The target is the chi subunit of DNA polymerase III, the enzyme that copies bacterial chromosomes, from an unclassified Hydrogenophaga.

Target sequence: MTEVAFHLNVGDTNAYACRLLRKAYLRGSKLLVCGDEHALDALDRALWLMGQGEFVPHARDSEPAHVLRRSPIVLSARETDRFDADVLVNMGSAVPAAVERFERVIELVSGGADDRQGARERWRQYKDAGLEPVAHDIAGYREA

The site on chi combines helices and loops, with aromatic side chains among charged ones. The binder is a helical miniprotein of 79 residues.

Starting binder: MSKYDEIIEKLEGNKEQLAIFLGISIYLLRKGYKEILEIFLDAALAINEKFKNNEEEKSKFYKELAKKMMEFIKEKEKQ

Modelled complex:
């Protein structure tokens, strides 16, 4: 059964996502990150620039298949079958169409009112699909 | 076996070294830096052989390479 977790009140979403993705990579996970193009462009840049010698290897879904096969993390504006992943990280506004493909879904939610309302809608959609999402309050992150 | 596959096989036991190799190679491929990419692949092969029995020195080299490569990326991404 797919596990769904909401990480709420994330302050600096890019910094949080970078740490999450690196930690998951080091554990051996393969991750698909979904979000709108602007959010993914910002995350892509952050992943190249945020560490001090700590790479988080990743690719965009538009890159050739041989690059995707080499990458443990793929950023995509929409769900893709070009990359098999264990974990979905959702930074977007929609519930993934094929949520059952993943062992885990992680929802990243900022403290903004619009983001919280979108997350409440997605929570309901997961419940309607027979899943039991859990919430983790990530209070205390400051924006960089 | 390609240079990529050989290097990855030798680094699979160390996720941090593998992350550095994958990160640098994917960046160079994305930017189309084919000549630099080939130099990097040859260097990784040489370092993996040179330090095949000294994991601490191999990690030290990859960490230093990662720092230099991040400086390079920062300079290229200023525009």
């Amino acid at each position: 059964m797919t596990e769904v977790a909401f990480h709420l009140n994330v302050g600096d979403t890019n910094a949080y996502a970078c740490r999450l993705l690196r930690k998951a990579y080091l554990r051996g996970s393969k991750l698909l990150v979904c979000g709108d193009e602007h959010a993914l462009d910002a995350l892509d840049r952050a992943l190249w620039l945020m560490g001090q010698g700590e790479f988080v290897p990743h690719a965009r879904d538009s890159e050739p298949a041989h690059v995707l096969r080499r990458s443990p993390i793929v950023l995509s504006a929409r769900e893709t079958d070009r990359f098999d992943a264990d974990v979905l990280v959702n930074m977007g506004s929609a519930v993934p169409a094929a949520v059952e493909r993943f062992e885990r879904v992680i929802e990243l939610v900022s403290g903004g009112a619009d983001d919280r309302q979108g997350a409440r809608e997605r929570w309901r959609q997961y419940k309607d699909a027979g899943l039991e999402p859990v919430a983790h309050d990530i209070a205390g992150y400051r924006e960089a | 076996m390609s240079k990529y596959d050989e290097i990855i096989e030798k680094l699979e036991g160390n996720k941090e070294q593998l992350a550095i190799f994958l990160g640098i190679s994917i960046y160079l491929l994305r930017k189309g830096y084919k000549e630099i990419l080939e130099i990097f692949l040859d260097a990784a092969l040489a370092i993996n052989e040179k330090f095949k029995n000294n994991e601490e020195e191999k990690s030290k080299f990859y960490k230093e390479l990662a720092k230099k490569m991040m400086e390079f990326i920062k300079e290229k991404e200023k525009q």

Binder helices 2 and 4 make most of the contacts, covering chi Tyr25, Trp48, Phe55 and Pro57 and reaching the charges of chi Arg22, Asp44 and Glu63. Below, target residues are labelled chi, and all others belong to the binder. All structures and changes in binding are computed predictions, unconfirmed by measurement. Each round mutates the reference, the best design so far.

## Round 1: Glu16, Tyr27 and Ala66

Isoleucine goes in place of Glu16, phenylalanine in place of Tyr27 and methionine in place of Ala66. Glu16 forms a salt bridge with chi Arg22, Tyr27 rests against chi Trp48, and Ala66 meets chi Gly53 and Phe55. Under these mutations, predicted affinity drops sharply. No reliable complex emerges, and the blame cannot be divided among them.

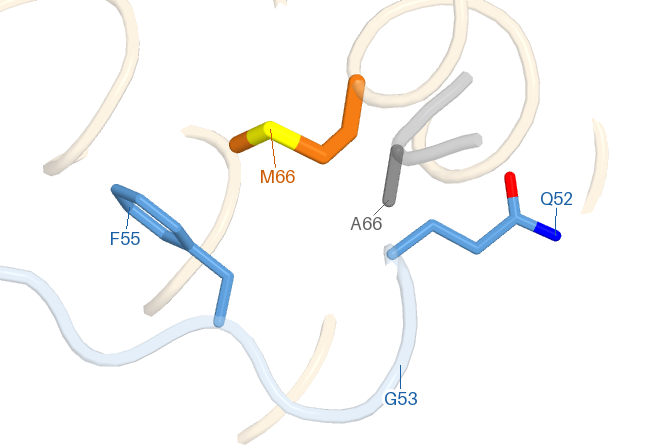
Methionine in place of Ala66 near chi Gly53 and Phe55, with the old side chain gray, the new one orange and target residues blue. Only one of the repeated predictions is pictured each time, with dashes for its possible hydrogen bonds; only those that persist from model to model count as bonds in the text.

## Round 2: Glu16, Leu18 and Ile20

Helix 2 takes lysine in place of Glu16, arginine in place of Leu18 and proline in place of Ile20. The originals respectively pair with chi Arg22, graze chi Tyr25 and contact chi Phe55. The variant is dropped, with far worse predicted binding. Lys16 brings a positive charge near chi Arg22, and Arg30, Ala66 and Lys74 lose some packing. Both repulsion and proline's tendency to break helices may contribute.

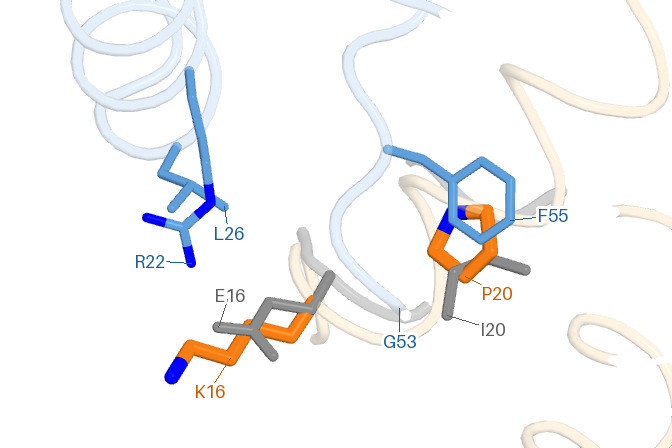
Lysine in place of Glu16 and proline in place of Ile20, with chi Arg22 and Phe55.

## Round 3: Arg30

Tyrosine goes in place of Arg30, which forms salt bridges from helix 2 to chi Asp44 and Glu63 and leans on chi Trp48. With tyrosine, the binder is expected to bind much less tightly. Its placement becomes uncertain, plausibly because a neutral ring cannot balance two acidic side chains.

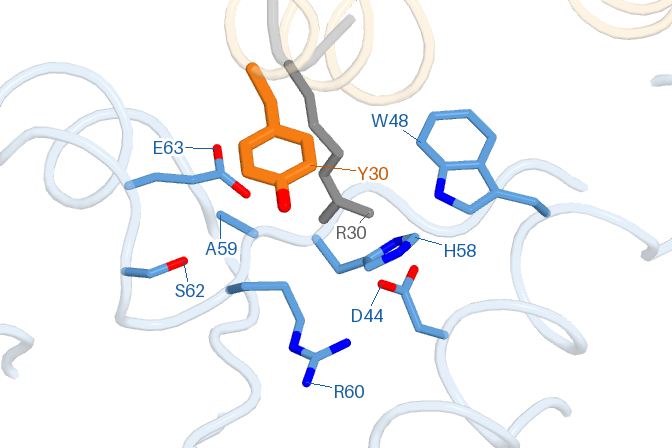
Tyrosine in place of Arg30, with chi Asp44, Trp48 and Glu63.

## Round 4: Ile7

Helix 1 takes valine in place of Ile7, which has no consistent target contact. Under this mutation, predicted affinity goes down, although Asp5 gains a salt bridge to chi Arg70. The contacts do not explain the loss.

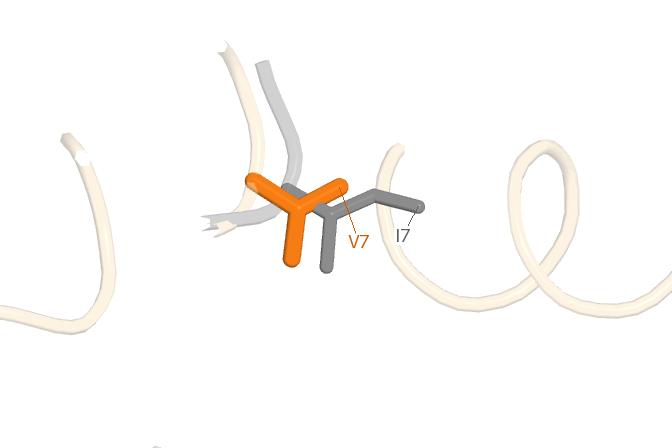
Valine in place of Ile7.

## Round 5: Glu16

Leucine goes in place of Glu16, the partner of chi Arg22. The leucine variant is predicted to bind worse and is discarded. Leu16 settles against chi Leu26, a nonpolar contact that apparently cannot repay the lost salt bridge.

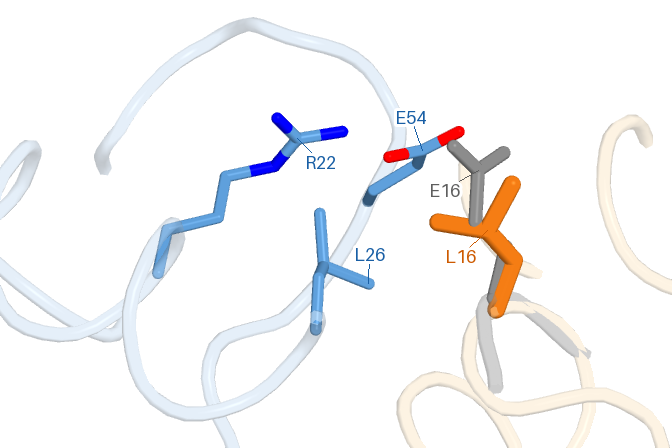
Leucine in place of Glu16, with chi Arg22 and Leu26.

## Round 6: Ile36, Ala44 and Glu55

Helix 3 takes glutamate in place of Ile36 and isoleucine in place of Ala44, and helix 4 takes proline in place of Glu55. None of the originals reliably touches chi. With these mutations, the binder is expected to bind more tightly, and it becomes the reference. The new residues also lack lasting contacts, but Arg30 gains a hydrogen bond to chi His58. The benefit is probably indirect, and no single mutation can be credited.

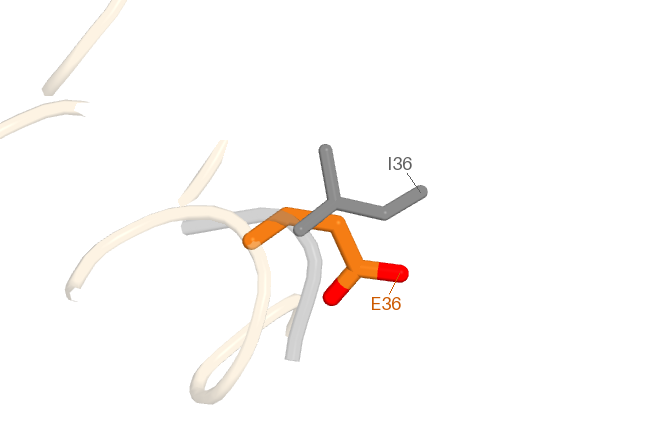
Glutamate in place of Ile36.

## Round 7: Leu22

Methionine goes in place of Leu22, a helix 2 residue lying against chi Pro57. Under this mutation, computed affinity falls. Met22 reaches both chi Pro57 and Pro72, but Arg30 loses its hydrogen bond to chi His58, which may outweigh the added packing.

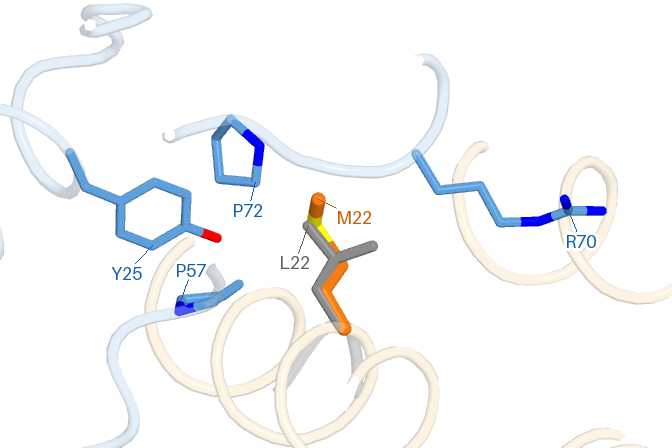
Methionine in place of Leu22, with chi Pro57 and Pro72.

## Round 8: Ile20, Leu22 and Lys74

This round puts methionine in place of Ile20, glycine in place of Leu22 and alanine in place of Lys74. Ile20 contacts chi Phe55, Leu22 contacts chi Pro57, and Lys74 touches chi Leu49 and hydrogen bonds to the backbone of chi Gly51. The variant is dropped, with much weaker predicted binding. It has no dependable bound structure. Lost contacts and a helix loosened by glycine are possible causes.

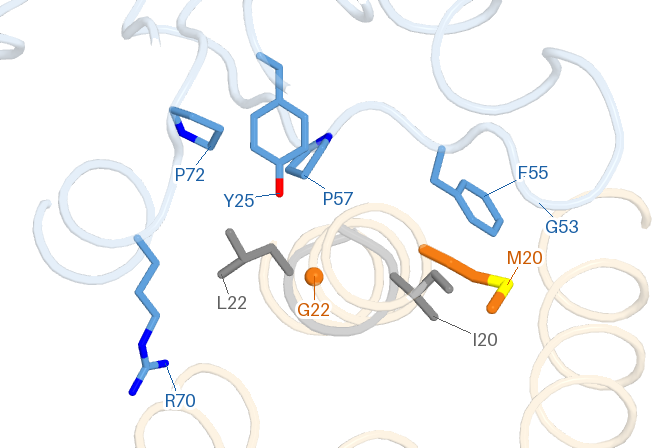
Glycine in place of Leu22 and methionine in place of Ile20, with chi Phe55 and Pro57.

## Round 9: Ile20

Phenylalanine goes in place of Ile20, beside chi Phe55. With phenylalanine, the binder is expected to bind less tightly. The ring still meets chi Phe55, but Ile73 loses that partner and Ala19 loses chi Pro57. The extra bulk may displace neighbouring contacts.

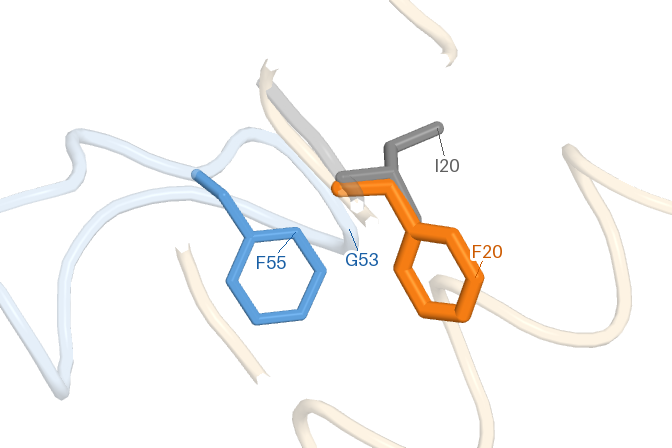
Phenylalanine in place of Ile20, with chi Gly53 and Phe55.

## Round 10: Ile26, Met70 and Ile73

Serine goes in place of Ile26, glutamate in place of Met70 and lysine in place of Ile73. Ile26 touches chi Ser71, while on helix 4 Met70 covers chi Gly53 and Phe55, and Ile73 covers chi Trp48 and Phe55. Under these mutations, predicted affinity falls steeply. No trustworthy complex results. Charged side chains probably suit this aromatic patch poorly, though no mutation is tested alone.

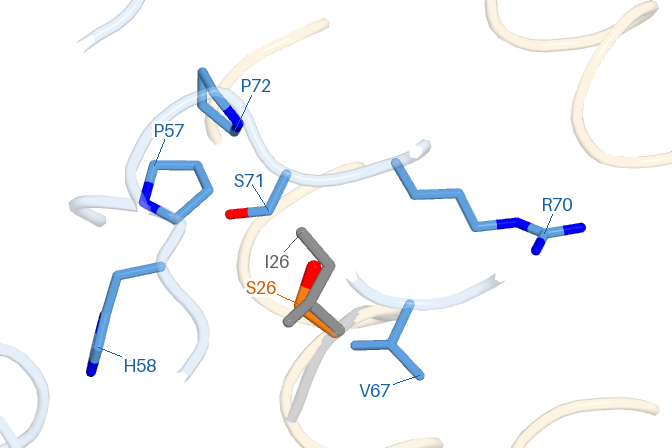
Serine in place of Ile26 near chi Arg70 and Ser71, with the variant overlaid on the earlier design's pose.

## Round 11: Phe72

Helix 4 takes leucine in place of Phe72, which makes no lasting contact with chi. The leucine variant is predicted to bind better and is kept as the reference. Leu72 also stays off the interface. Met70 gains chi Trp48, while Ala19, Arg30 and Ala66 give up contacts. The helices may settle differently, but these mixed changes do not clearly explain the gain.

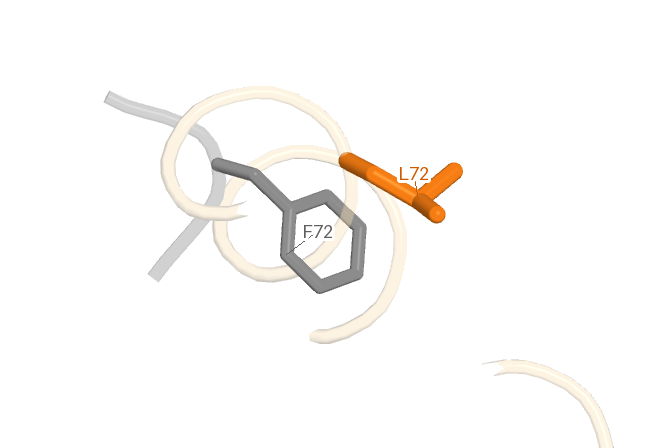
Leucine in place of Phe72, with the old binder overlaid on the new pose.

## Round 12: Glu16, Ala19 and Ile20

Lysine goes in place of Glu16, arginine in place of Ala19 and leucine in place of Ile20. Glu16 pairs with chi Arg22, Ala19 holds chi Tyr25 through packing and a backbone hydrogen bond, and Ile20 meets chi Phe55. With these mutations, the binder is expected to bind far less tightly. Lys16 finds no stable partner, Arg19 lies against chi Tyr25 and Leu26, and Leu20 only brushes chi Gly53 and Glu54. Losing the salt bridge and the Ile20 packing probably outweighs new contacts by Met70 and Ile73.

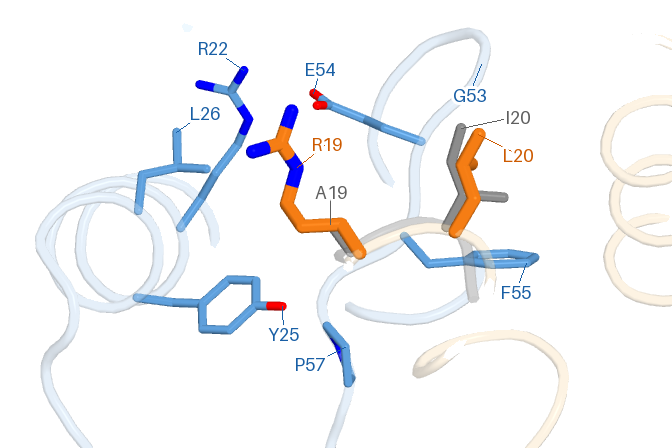
Arginine in place of Ala19 and leucine in place of Ile20, with chi Tyr25, Leu26 and Phe55.

## Round 13: Leu29

Helix 2 takes phenylalanine in place of Leu29, which skims chi His66, Val67 and Arg70. Under this mutation, modelled affinity goes down sharply. Phe29 makes fuller contact with chi His66 and Val67, so the contacts leave the loss unexplained.

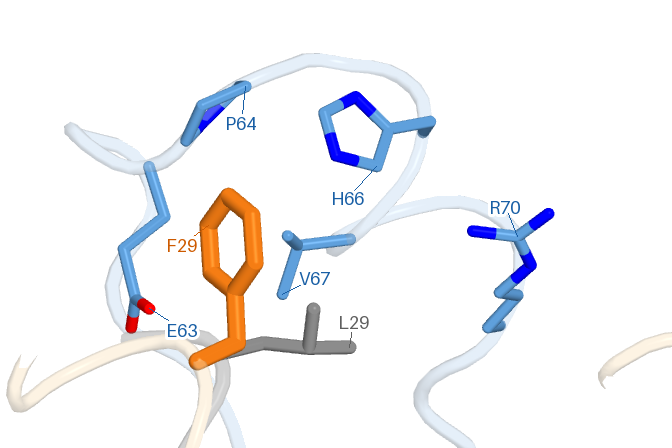
Phenylalanine in place of Leu29, with chi His66, Val67 and Arg70.

## Round 14: Ala19

Aspartate goes in place of Ala19, which nestles against chi Tyr25. The aspartate variant is predicted to bind far worse and is dropped. Asp19 hydrogen bonds to chi Tyr25 and touches chi Pro57 and Pro72, but Glu16 loses its salt bridge to chi Arg22. Burying a charge among these rings is probably costly.

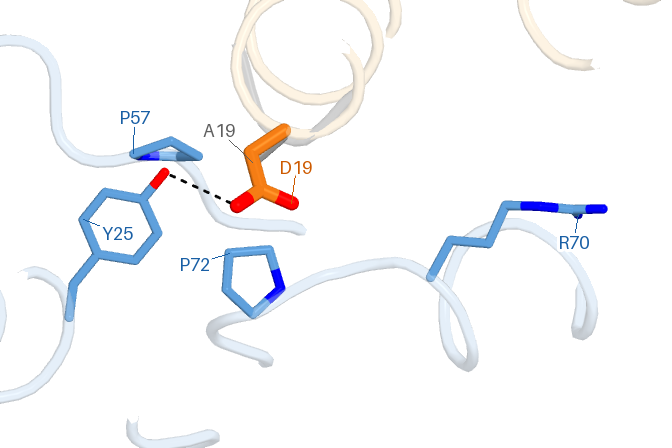
Aspartate in place of Ala19 near chi Tyr25, Pro57 and Pro72, with the old binder overlaid on the new pose.

## Round 15: Leu22

Glutamate goes in place of Leu22, the neighbour of chi Pro57. With glutamate, the binder is expected to bind more tightly, and it becomes the reference. Glu22 keeps that contact and hydrogen bonds to chi Tyr25, while Ser2 and Leu29 engage chi Arg70. Ala19 loses its backbone hydrogen bond, and Met70 leaves chi Trp48. Glutamate probably helps by combining packing with a polar tip that leucine and methionine lack.

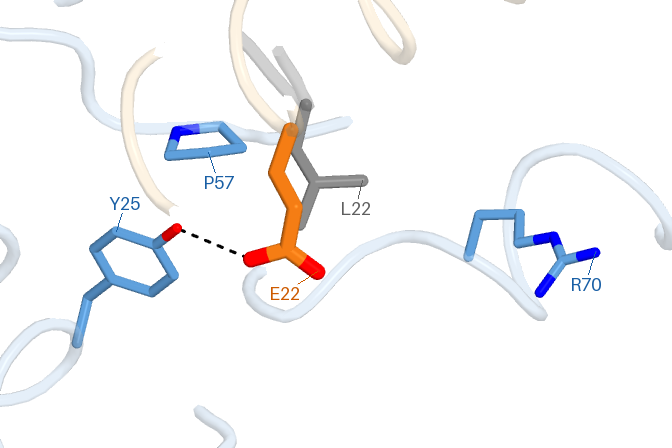
Glutamate in place of Leu22, with chi Tyr25, Pro57 and Arg70.

## Round 16: Glu77

Helix 4 takes aspartate in place of Glu77, which rests on chi Trp48. Under this mutation, predicted affinity holds roughly steady, and the reference is unchanged. The shorter Asp77 loses touch with chi, and Ser2, Glu16 and Arg30 lose polar interactions. New packing of Arg30 against chi His58 and Met70 against chi Trp48 may compensate.

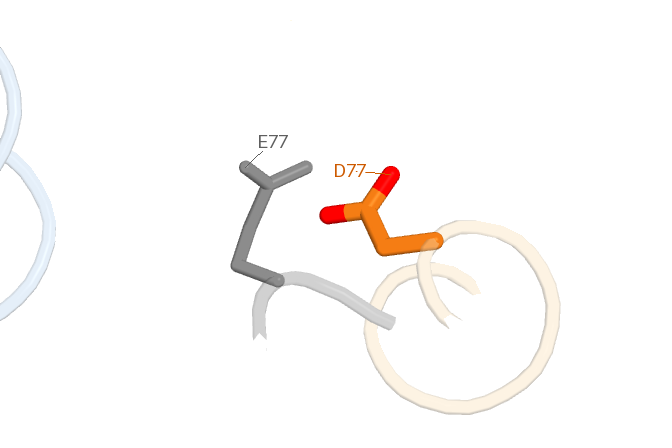
Aspartate in place of Glu77, with the old binder overlaid on the new pose.

## Round 17: Leu18

Tryptophan goes in place of Leu18, which grazes chi Tyr25. The tryptophan variant is dropped, with far worse predicted binding. Trp18 and Ala19 form backbone hydrogen bonds to chi Tyr25, but Ser2 and Leu29 release chi Arg70, and Arg30 loses its bond to the chi His58 backbone. The large ring may shift the binder across the site.

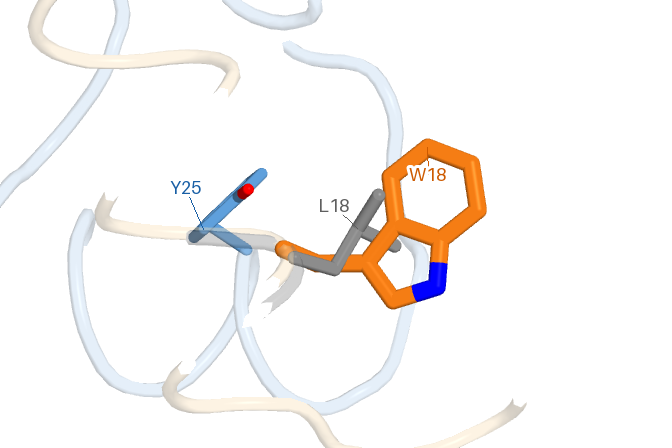
Tryptophan in place of Leu18, with chi Tyr25.

## Round 18: Asp5

Helix 1 takes alanine in place of Asp5, which in the current reference forms a salt bridge with chi Arg70. With alanine, the binder is expected to bind less tightly. Ala5 has no persistent partner, and Ser2 and Ile26 also lose chi Arg70, suggesting that the salt bridge positions this arginine for other contacts.

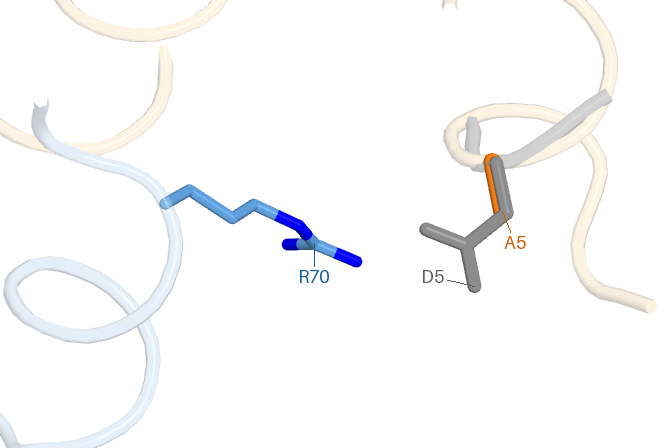
Alanine in place of Asp5, with chi Arg70.

## What the target wants

The best design is the round 15 reference, predicted to bind far better than the start, with a confidently modelled interface. It carries Glu22, Glu36, Ile44, Pro55 and Leu72.

Final binder: MSKYDEIIEKLEGNKEQLAIFEGISIYLLRKGYKEELEIFLDAILAINEKFKNNPEEKSKFYKELAKKMMELIKEKEKQ

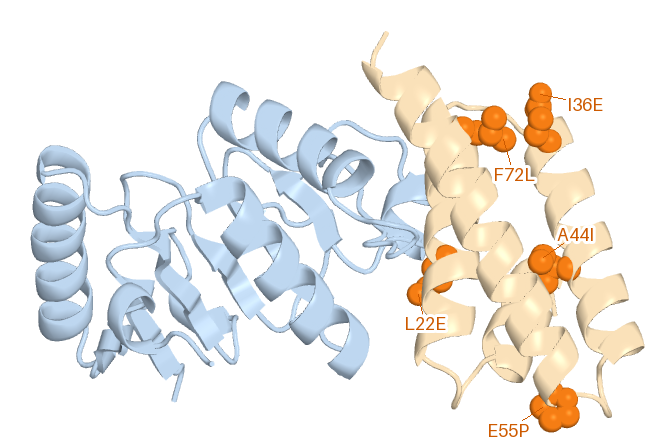
The final complex, with the target pale blue, the binder pale orange and side chains that differ from the start as orange spheres.

The predictions favor complementary charges: arginine at binder position 30 for chi Asp44 and Glu63, and acidic residues at 16 and 5 for chi Arg22 and Arg70, respectively. Beside chi Tyr25, they favor a small alanine at 19 and a glutamate at 22 that both packs and hydrogen bonds. The aromatic patch of chi Trp48 and Phe55 is covered by the largely nonpolar Ile20, Ile24, Tyr27, Ala66, Met70 and Ile73, although only position 20 among these is tested alone.

The predictions disfavor large rings at 18, 20 and 29, aspartate at 19, and removal of the paired charges. They also favor some mutations away from the interface, namely Leu72 and the combination of Glu36, Ile44 and Pro55.